# A nanobody against Streptomyces peptidase inhibitor family I36

The target, a peptidase inhibitor of family I36 from Streptomyces: MRKSLFATAVAAAATAAVLLPTGPAASSPARPSATCAIDHFCLYENANGTGRRGSYMKGTDDVKRQGLRAARSAWNRTNQYWCVWSQDEYRGTKVIVQPNEGLKNLGGAYRSALPASSIRC

The starting nanobody, numbered sequentially along its chain: EVQLVESGGGLVQTGDSLRLSCAASGSITDIYLMAWFRQAPGKQRELVARVSDDGSTKYADFAKVRFTISRDTAKQTVYLQMSSLRPEDTAVYYCAVIWDALRYWGQGTQVTVSS

Backbone model:
């Protein structure tokens, strides 16, 4: 026959201040890899695939259409060569980017690009 | 390989009109850009007008009012309608195309505008 005894356990709260060391910031990891969709040619405003990106399948007469002042690096994720010109409208000096060439610095400021079936352009 | 066949040049008088034509031959698709240039004696070759595969156009300032570029994509042909011709329009007119990232030139057609 009944009698409940509630035992109230008094837990002593030990307030341990956890002092986590604020060590020197770890070396920043390498910047995330630039992105470029498969089967696209990507141009980047800055070196090393950084800054504003343009992404192309047919090319561009002027990278400003995608908000770049100029392109300084490229990533060719296509099976085609790509030719890149220093001026708009496929003018000026040019550089060739190999099919599926990894991220590449162009060695200057570039404004227009077209795919090509060969290294000729 | 792209070959360009130009026609429509000749001798005309001030105020006349001419229509230039240029057909691109060969089994080619995806001509990216078609254009007309001109070169007067002792001068550099200069753009007159160009038209892209999306239909967008660009004209030199001297051509904006008097000349019209057009293309027929099915025939791979570019036209230059020239109106109100002047003696200073006298030049060899060259067709140009961009295909496969290469620029190709026609042989040129002479346009001579007499007073």
């Amino acid at each position: 026959m009944r009698k409940s005894l509630f035992a109230t356990a008094v837990a002593a709260a030990a307030t341990a201040a956890v002092l986590l060391p604020t060590g020197p910031a770890a070396s920043s990891p390498a910047r995330p890899s630039a992105t470029c969709a498969i089967d696209h040619f990507c141009l980047y405003e800055n070196a090393n695939g950084t800054g504003r990106r343009g992404s192309y399948m047919k090319g561009t007469d002027d990278v400003k259409r995608q908000g770049l002042r100029a392109a300084r690096s490229a990533w060719n994720r296509t099976n085609q060569y790509w030719c890149v010109w220093s001026q708009d409208e496929y003018r000026g000096t040019k550089v060739i980017v190999q099919p599926n060439e990894g991220l590449k610095n162009l060695g200057g400021a570039y404004r227009s690009a077209l795919p090509a079936s060969s290294i000729r352009c | 390989e792209v070959q360009l066949v130009e026609s429509g040049g000749g001798l005309v008088q001030t105020g006349d009109s001419l229509r230039l034509s240029c057909a691109a031959s060969g089994s080619i698709t995806d001509i990216y850009l078609m254009a007309w240039f001109r070169q007067a004696p002792g001068k550099q070759r200069e753009l007159v007008a160009r038209v892209s595969d999306d239909g967008s156009t660009k004209y030199a300032d001297f051509a904006k009012v008097r000349f019209t570029i057009s293309r027929d994509t099915a025939k791979q042909t570019v036209y230059l309608q020239m109106s109100s011709l002047r003696p200073e329009d006298t030049a060899v007119y060259y067709c140009a195309v961009i295909w496969d990232a290469l620029r190709y030139w026609g042989q040129g057609t002479q346009v001579t505008v007499s007073s």

All structures and binding changes described here were predicted by computer, and none was measured.

## The binder's loops and the target's Tyr90

The first step changed the binder's arginine 103 to leucine, and this form was predicted to grip the target far less tightly. Arg103, in the CDR3 loop, had only grazed the target's Glu89 and Tyr90, yet the leucine variant could not be placed reliably on the target. Such faint contacts did not explain the loss, although a positive charge near Glu89 may have helped. The starting design remained the current lead.

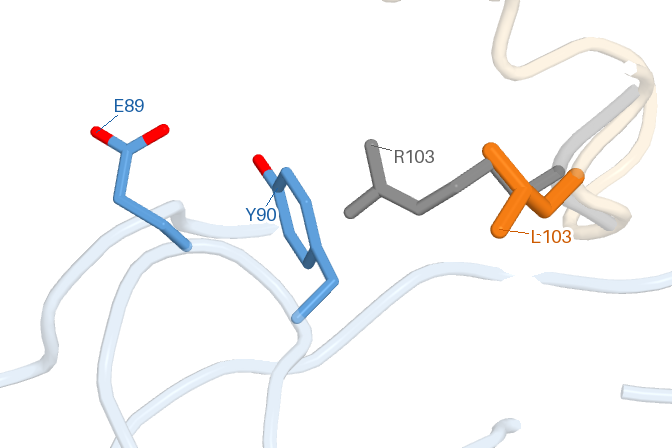
Arginine 103 to leucine, laid onto the earlier pose near the target's Glu89 and Tyr90, with the old side chain gray, the new one orange and target residues blue. Throughout, dashed lines are the polar contacts of just the one model drawn; the description keeps to bonds found in a majority of the models.

Changing tyrosine 32 to alanine, in CDR1, stabilized the modelled complex. The tyrosine had hydrogen-bonded to the target's Tyr90 and rested against both Tyr90 and Leu114, whereas alanine touched only Leu114. Elsewhere, the binder's Leu33 now met Tyr90, while its Asp54 formed a salt bridge and its Ser56 a hydrogen bond with the target's Arg65. Removing the ring probably let the binder settle into a better fit, and this variant became the current lead.

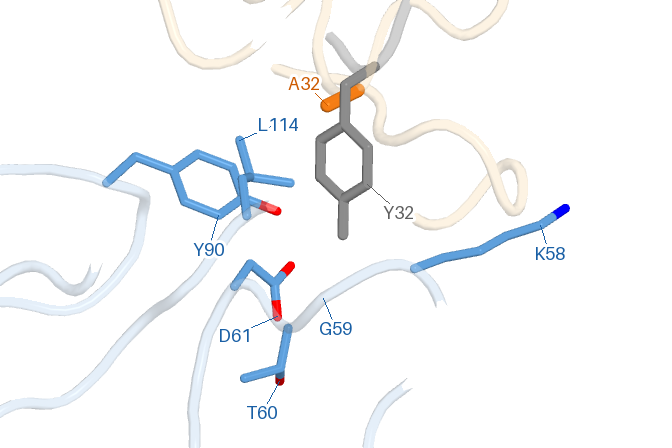
Tyrosine 32 to alanine, with the target's Lys58, Asp61, Tyr90 and Leu114.

Next, alanine 101 to lysine appeared to compromise predicted binding severely. In the current lead, this CDR3 alanine sat against the target's Cys83, and with lysine no dependable arrangement of the complex emerged. A long, charged side chain was probably hard to fit where a methyl group had sufficed, so the alanine stayed.

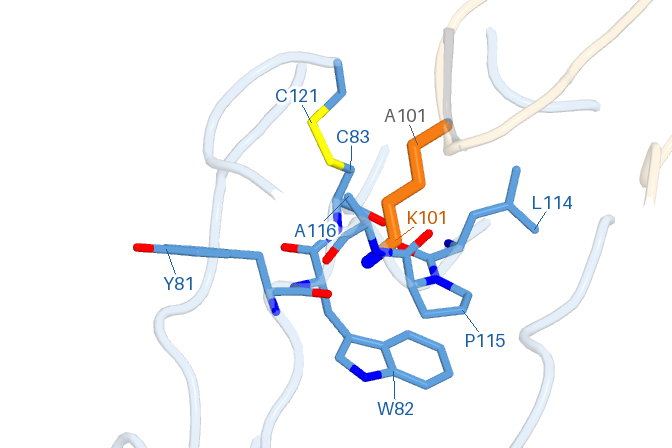
Alanine 101 to lysine, laid onto the earlier pose near the target's Cys83, Leu114, Ala116 and Cys121.

## CDR2, CDR1 and the target's charged patch

Serine 52 to leucine, in CDR2, was an upgrade to predicted binding. Serine had hardly reached the target's Asp61, while leucine lay against it. The binder's Arg50 lost its salt bridge to Asp61 but also its unfavorable closeness to the target's Arg65, and the binder's Ser56 lost its hydrogen bond to Arg65. Better filling of space, perhaps with less charge repulsion, seemed to outweigh the lost bonds. Leu52 joined the current lead.

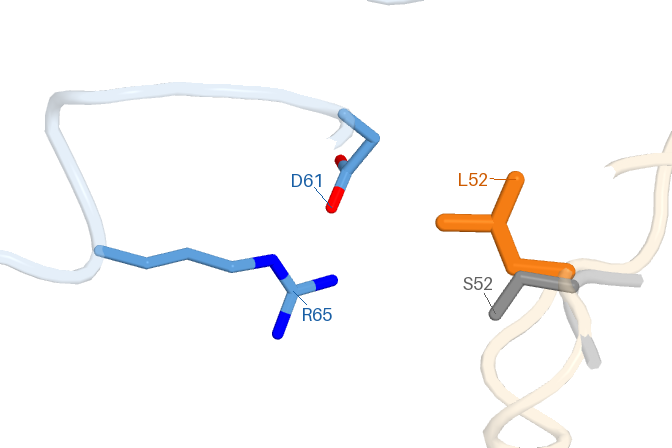
Serine 52 to leucine, with the target's Asp61 and Arg65.

When aspartate 30 to asparagine and leucine 33 to phenylalanine were made together in CDR1, predicted binding went up. Position 30 had no persistent contact in either form. Phe33 leaned on the target's Tyr90 as leucine had, now setting one aromatic ring against another. The binder's Arg50 and Ser56 recovered their bonds to the target's Asp61 and Arg65, respectively, though Arg50 again approached Arg65 and fitted less closely against the target's Glu89. Both replacements were carried forward, and neither could be credited alone.

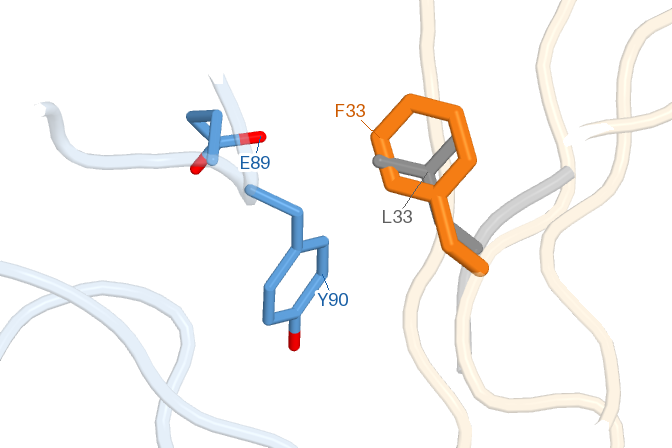
Leucine 33 to phenylalanine, with the target's Glu89 and Tyr90.

With arginine 50 to asparagine and isoleucine 98 to methionine applied to the binder, expected binding fell sharply. Arg50 had formed salt bridges with the target's Asp61 and Glu89, and Ile98 in CDR3 had pressed against the target's Tyr90. The variant had no trustworthy bound structure. Losing a positive charge between acidic residues was a plausible cause, but this step could not separate the replacements, and both were dropped.

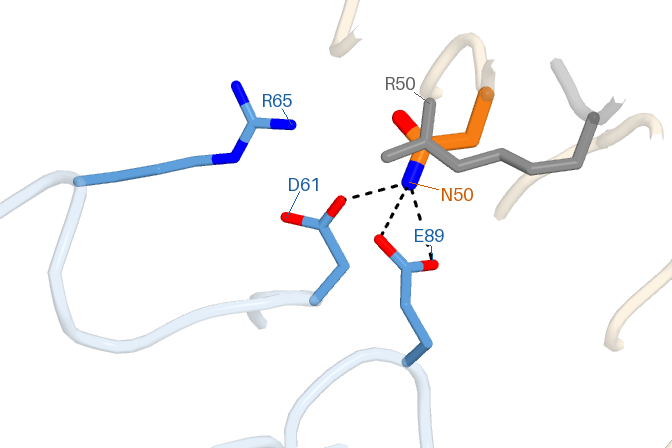
Arginine 50 to asparagine, with the target's Asp61, Arg65 and Glu89.

## CDR3 and the target's Cys83 and Glu89

The alanine 101 to isoleucine form of the binder was predicted to hold the target much less tightly than the current lead. Alanine's contact with the target's Cys83 gave way to an uncertain placement of the whole binder. Isoleucine is uncharged, so its resemblance to the lysine result pointed to bulk as the shared problem. Ala101 was kept.

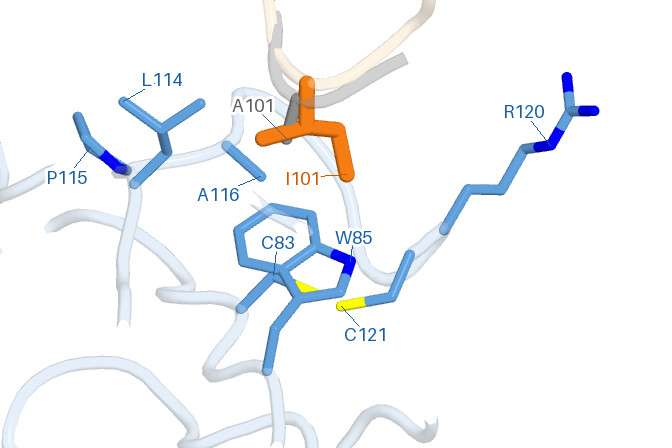
Alanine 101 to isoleucine, with the target's Cys83, Trp85, Ala116 and Cys121.

Arginine 103 to leucine, now made in the current lead, strongly destabilized the modelled complex. The arginine had brushed the target's Glu89, Tyr90 and Arg91, and leucine again left the binding mode unresolved. The changes adopted in CDR1 and CDR2 had not made Arg103 dispensable, so it stayed.

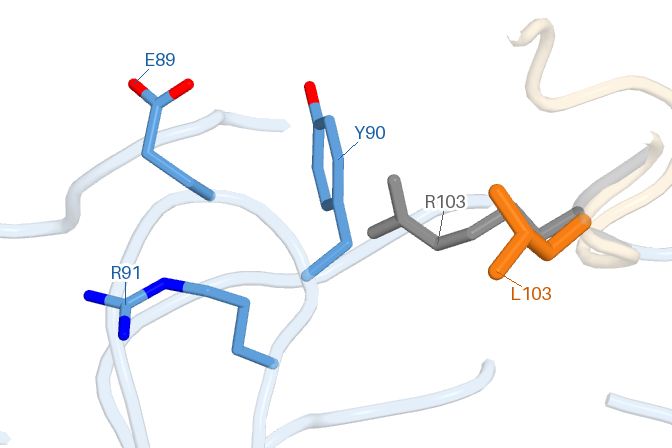
Arginine 103 to leucine, laid onto the earlier pose near the target's Glu89, Tyr90 and Arg91.

Alanine 32 to isoleucine, paired with alanine 101 to glycine, appeared to weaken predicted binding greatly. Ile32 kept the contact with the target's Leu114 and also reached the target's Lys58, while Gly101 only skimmed Cys83 and its neighbors on the target. The binder's Asp53 gained a salt bridge to that lysine and its Ile98 met Leu114, but its Asp54 lost the bridge to the target's Arg65. Extra bulk at 32, a missing methyl group at 101, or both may have shifted the fit. Neither replacement was kept.

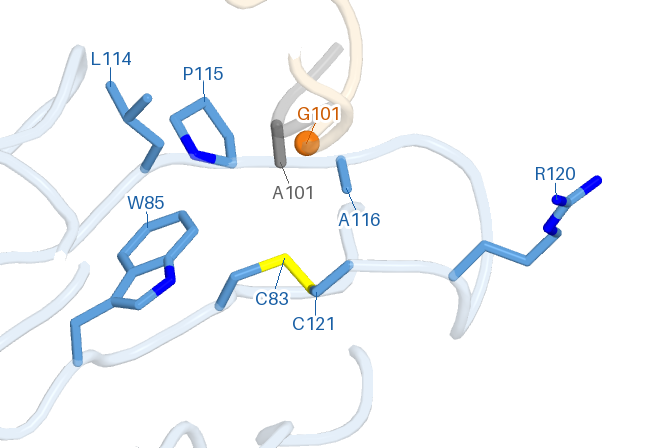
Alanine 101 to glycine, with the target's Cys83, Trp85, Pro115 and Ala116.

## Side chains from all three loops

Arginine 50 to serine was a major downgrade to predicted binding. Salt bridges to the target's Asp61 and Glu89 were exchanged for a hydrogen bond to Glu89, and the binder's Asp54 and Ser56 both let go of the target's Arg65. New contacts from the binder's Phe33, Lys58 and Ala101, to the target's Glu89, Asp88 and Ala116 respectively, did not compensate. This single replacement suggested that arginine's reach and charge were worth its proximity to Arg65, and Arg50 stayed.

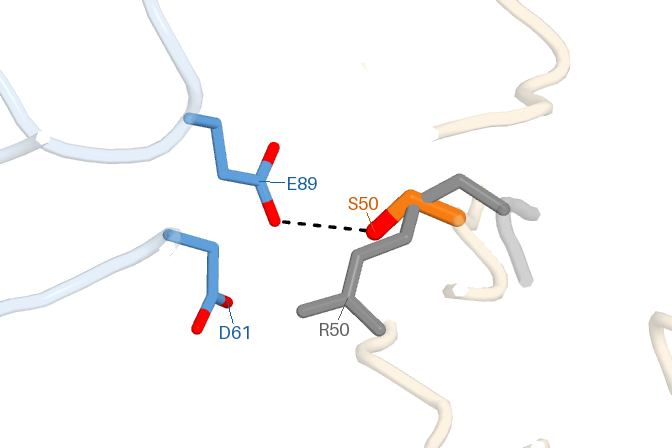
Arginine 50 to serine, with the target's Asp61 and Glu89.

When the binder's arginine 103 was changed to asparagine, computed binding dropped steeply. The light contacts with the target's Glu89, Tyr90 and Arg91 gave way to a complex that could not be modelled with assurance. A polar side chain thus served no better than leucine, hinting that arginine's charge or length mattered. The current lead was unchanged.

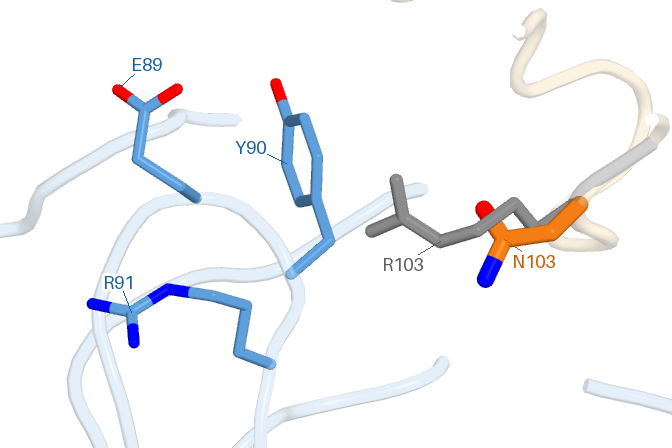
Arginine 103 to asparagine, laid onto the earlier pose near the target's Glu89, Tyr90 and Arg91.

With leucine 102 to glutamine applied in CDR3, expected binding stayed about flat. Both side chains lay against the target's Arg120 and Cys121. The spot seemed to accept a polar residue of similar size, as a partly exposed site might. With no clear gain, the current lead kept its leucine.

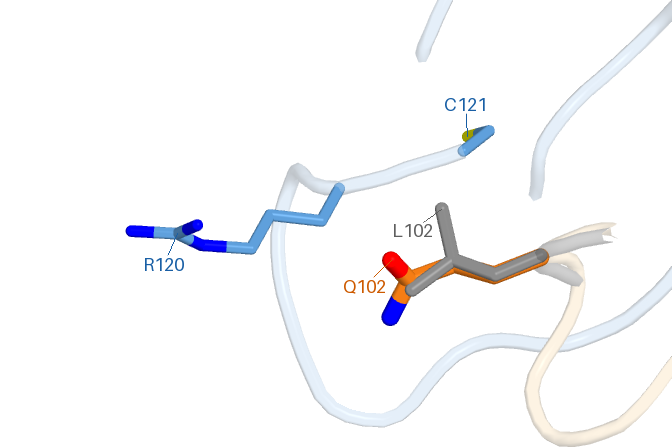
Leucine 102 to glutamine, with the target's Arg120 and Cys121.

## Around the target's Leu114

The alanine 32 to glycine form of the binder was predicted to grip the target less tightly. Alanine's methyl group had touched the target's Leu114, whereas glycine made no lasting contact. That small hydrophobic contact apparently counted, and glycine may also have loosened the loop. Ala32 was retained.

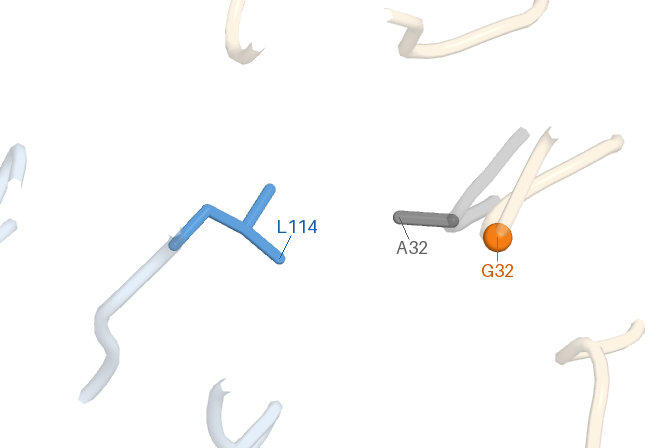
Alanine 32 to glycine, with the target's Leu114.

Isoleucine 98 to methionine, this time alone, destabilized the modelled complex. Methionine kept the contact with the target's Tyr90 and extended to Leu114, and the binder's Arg103 gained a hydrogen bond to the backbone of the target's Glu89. These added contacts did not explain the decline. The stiffer, branched isoleucine may simply have fitted better, and it stayed.

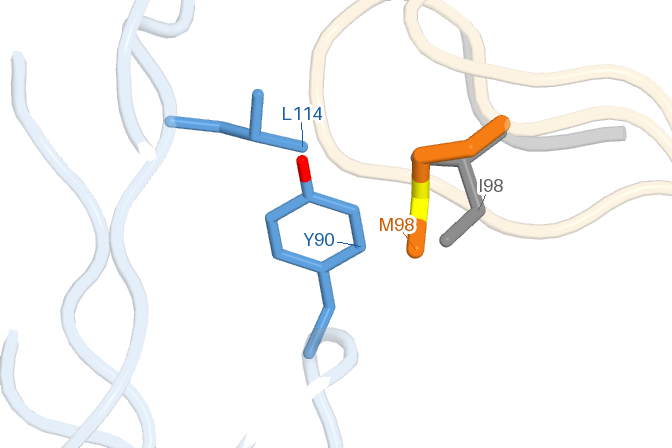
Isoleucine 98 to methionine, with the target's Tyr90 and Leu114.

Alanine 32 to tyrosine, which restored the starting residue, appeared to damage predicted binding badly. The ring touched the target's Lys58 and Pro115 as well as Leu114, but did not recover its original hydrogen bond to the target's Tyr90. The binder's Lys58, Ala101 and Arg103 also gained contacts, with the target's Asp88, Ala116 and Glu89 backbone respectively. More contacts again did not mean a better design, perhaps because the ring forced a less favorable fit. The current lead kept Ala32.

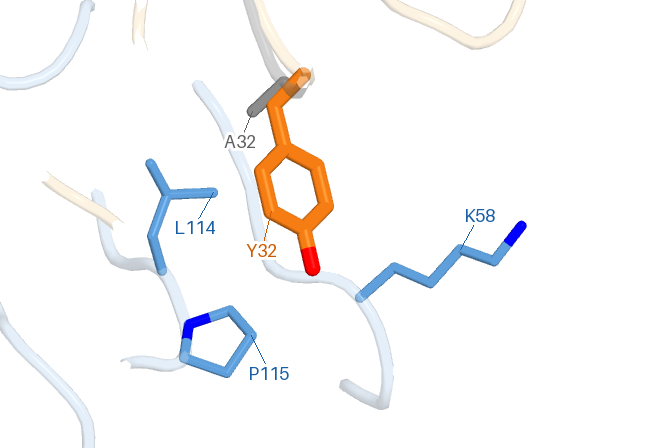
Alanine 32 to tyrosine, with the target's Lys58, Leu114 and Pro115.

Alanine 32 to glutamate together with aspartate 100 to asparagine was a large downgrade to predicted binding. Glu32 still met the target's Leu114, putting a charge against a hydrophobic side chain. In CDR3, Asp100 had hydrogen-bonded to the backbone and side chain of the target's Ser117, which Asn100 merely touched. The binder's Ala101 slid from the target's Cys83 to Ala116, and its Ser56 lost the bond to the target's Arg65. Either replacement could have been responsible, and both were discarded.

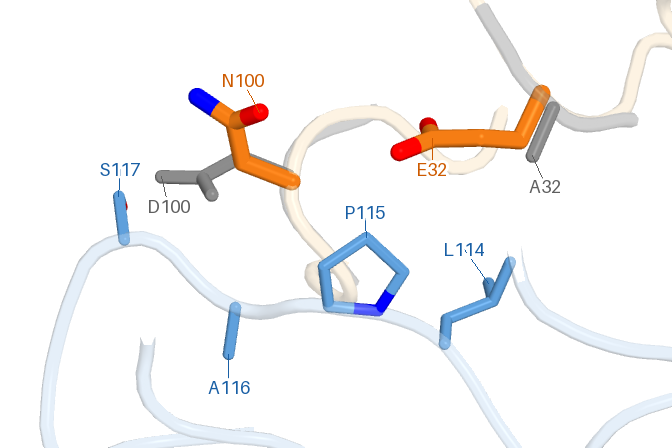
Aspartate 100 to asparagine and alanine 32 to glutamate, with the target's Leu114, Pro115, Ala116 and Ser117.

## The target's C-terminal end and acidic loop

When alanine 101 to arginine was made in the binder, predicted binding went down heavily. Alanine had nestled against the target's Cys83, while the arginine variant found no convincing docked position. Together with lysine and isoleucine, this supported the view that the site had little room beyond a methyl group. The current lead stood.

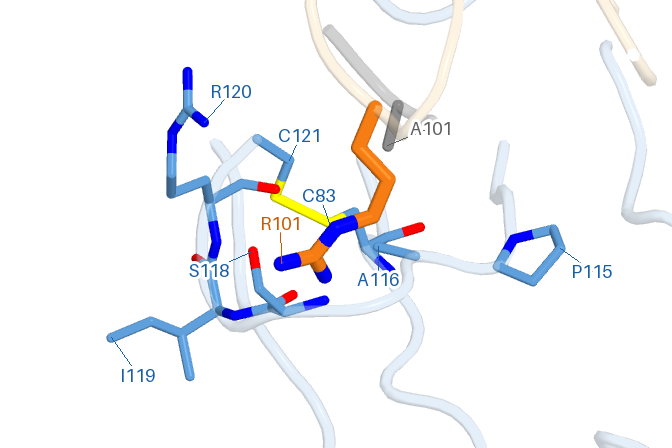
Alanine 101 to arginine, laid onto the earlier pose near the target's Cys83, Ala116, Arg120 and Cys121.

With phenylalanine 33 to threonine and arginine 103 to glutamine applied together, expected binding declined markedly. The short threonine scarcely reached the target's Tyr90, where the ring had rested, and glutamine lost arginine's slight contacts with the target's Glu89, Tyr90 and Arg91. The result agreed with the earlier sensitivity of position 103, so the cost of Thr33 alone remained unknown. Neither replacement was adopted.

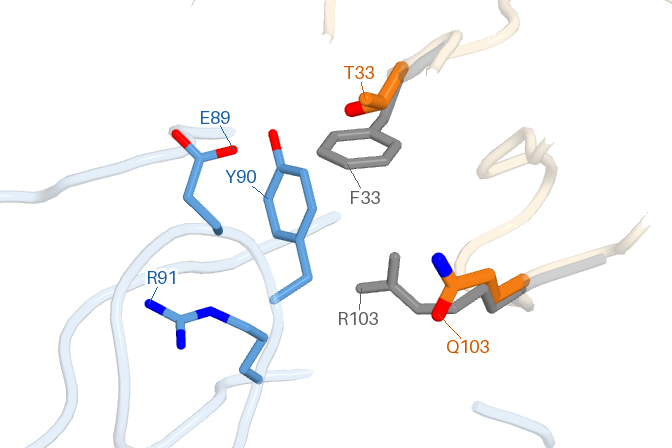
Phenylalanine 33 to threonine and arginine 103 to glutamine, with the target's Glu89, Tyr90 and Arg91.

The lysine 58 to histidine form of the binder was predicted to grip the target far less tightly. This CDR2 lysine had formed a salt bridge with the target's Glu89, while histidine held no stable contact. Being shorter and mostly neutral at physiological pH, histidine probably could not supply the same attraction. The binder kept its lysine.

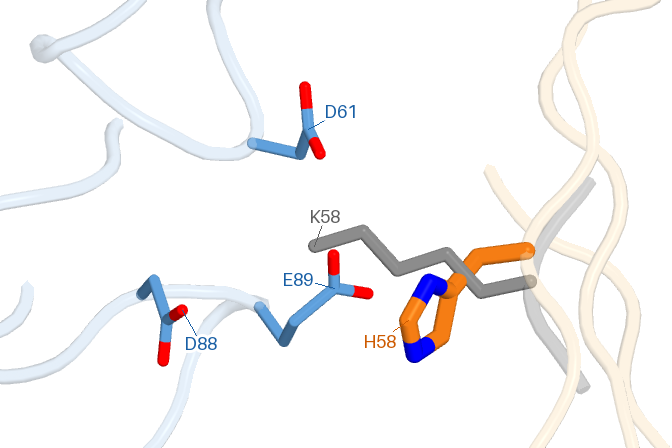
Lysine 58 to histidine, with the target's Asp61, Asp88 and Glu89.

## What the target wanted from a binder

The best design overall carried four replacements: aspartate 30 to asparagine, tyrosine 32 to alanine, leucine 33 to phenylalanine and serine 52 to leucine. It was predicted to bind far better than the starting nanobody, and its interface was modelled with confidence.

Its sequence was: EVQLVESGGGLVQTGDSLRLSCAASGSITNIAFMAWFRQAPGKQRELVARVLDDGSTKYADFAKVRFTISRDTAKQTVYLQMSSLRPEDTAVYYCAVIWDALRYWGQGTQVTVSS

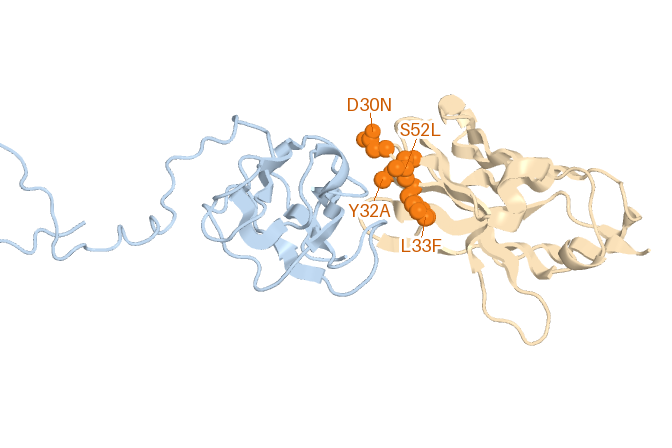
The whole final complex, with the target pale blue, the binder pale orange and side chains that differ from the start as orange spheres.

At the target's charged patch, the predictions favored long, positive binder side chains: Arg50 bridging to Asp61 and Glu89, and Lys58 bridging to Glu89. They also favored keeping the binder's Arg103 nearby, despite its faint contacts. The binder's Leu52 was preferred to serine against the target's Asp61, while its Asp54 and Ser56 offered an acid and a hydroxyl to the target's Arg65, although neither was varied.

Against the target's Tyr90, the favored design placed the hydrophobic Phe33 and Ile98, with isoleucine preferred to methionine. Alanine was the best residue tried at binder position 32, facing the target's Leu114, and at 101, facing its Cys83. The binder's Asp100 supplied hydrogen bonds to the target's Ser117 but was never changed alone, and position 102 accepted either leucine or glutamine.

The predictions argued against removing the binder's positive charges at 50, 58 or 103, adding bulk at 32 or 101, and trimming position 32 to glycine. They favored a close fit with well-matched charges over a simple gain in contacts.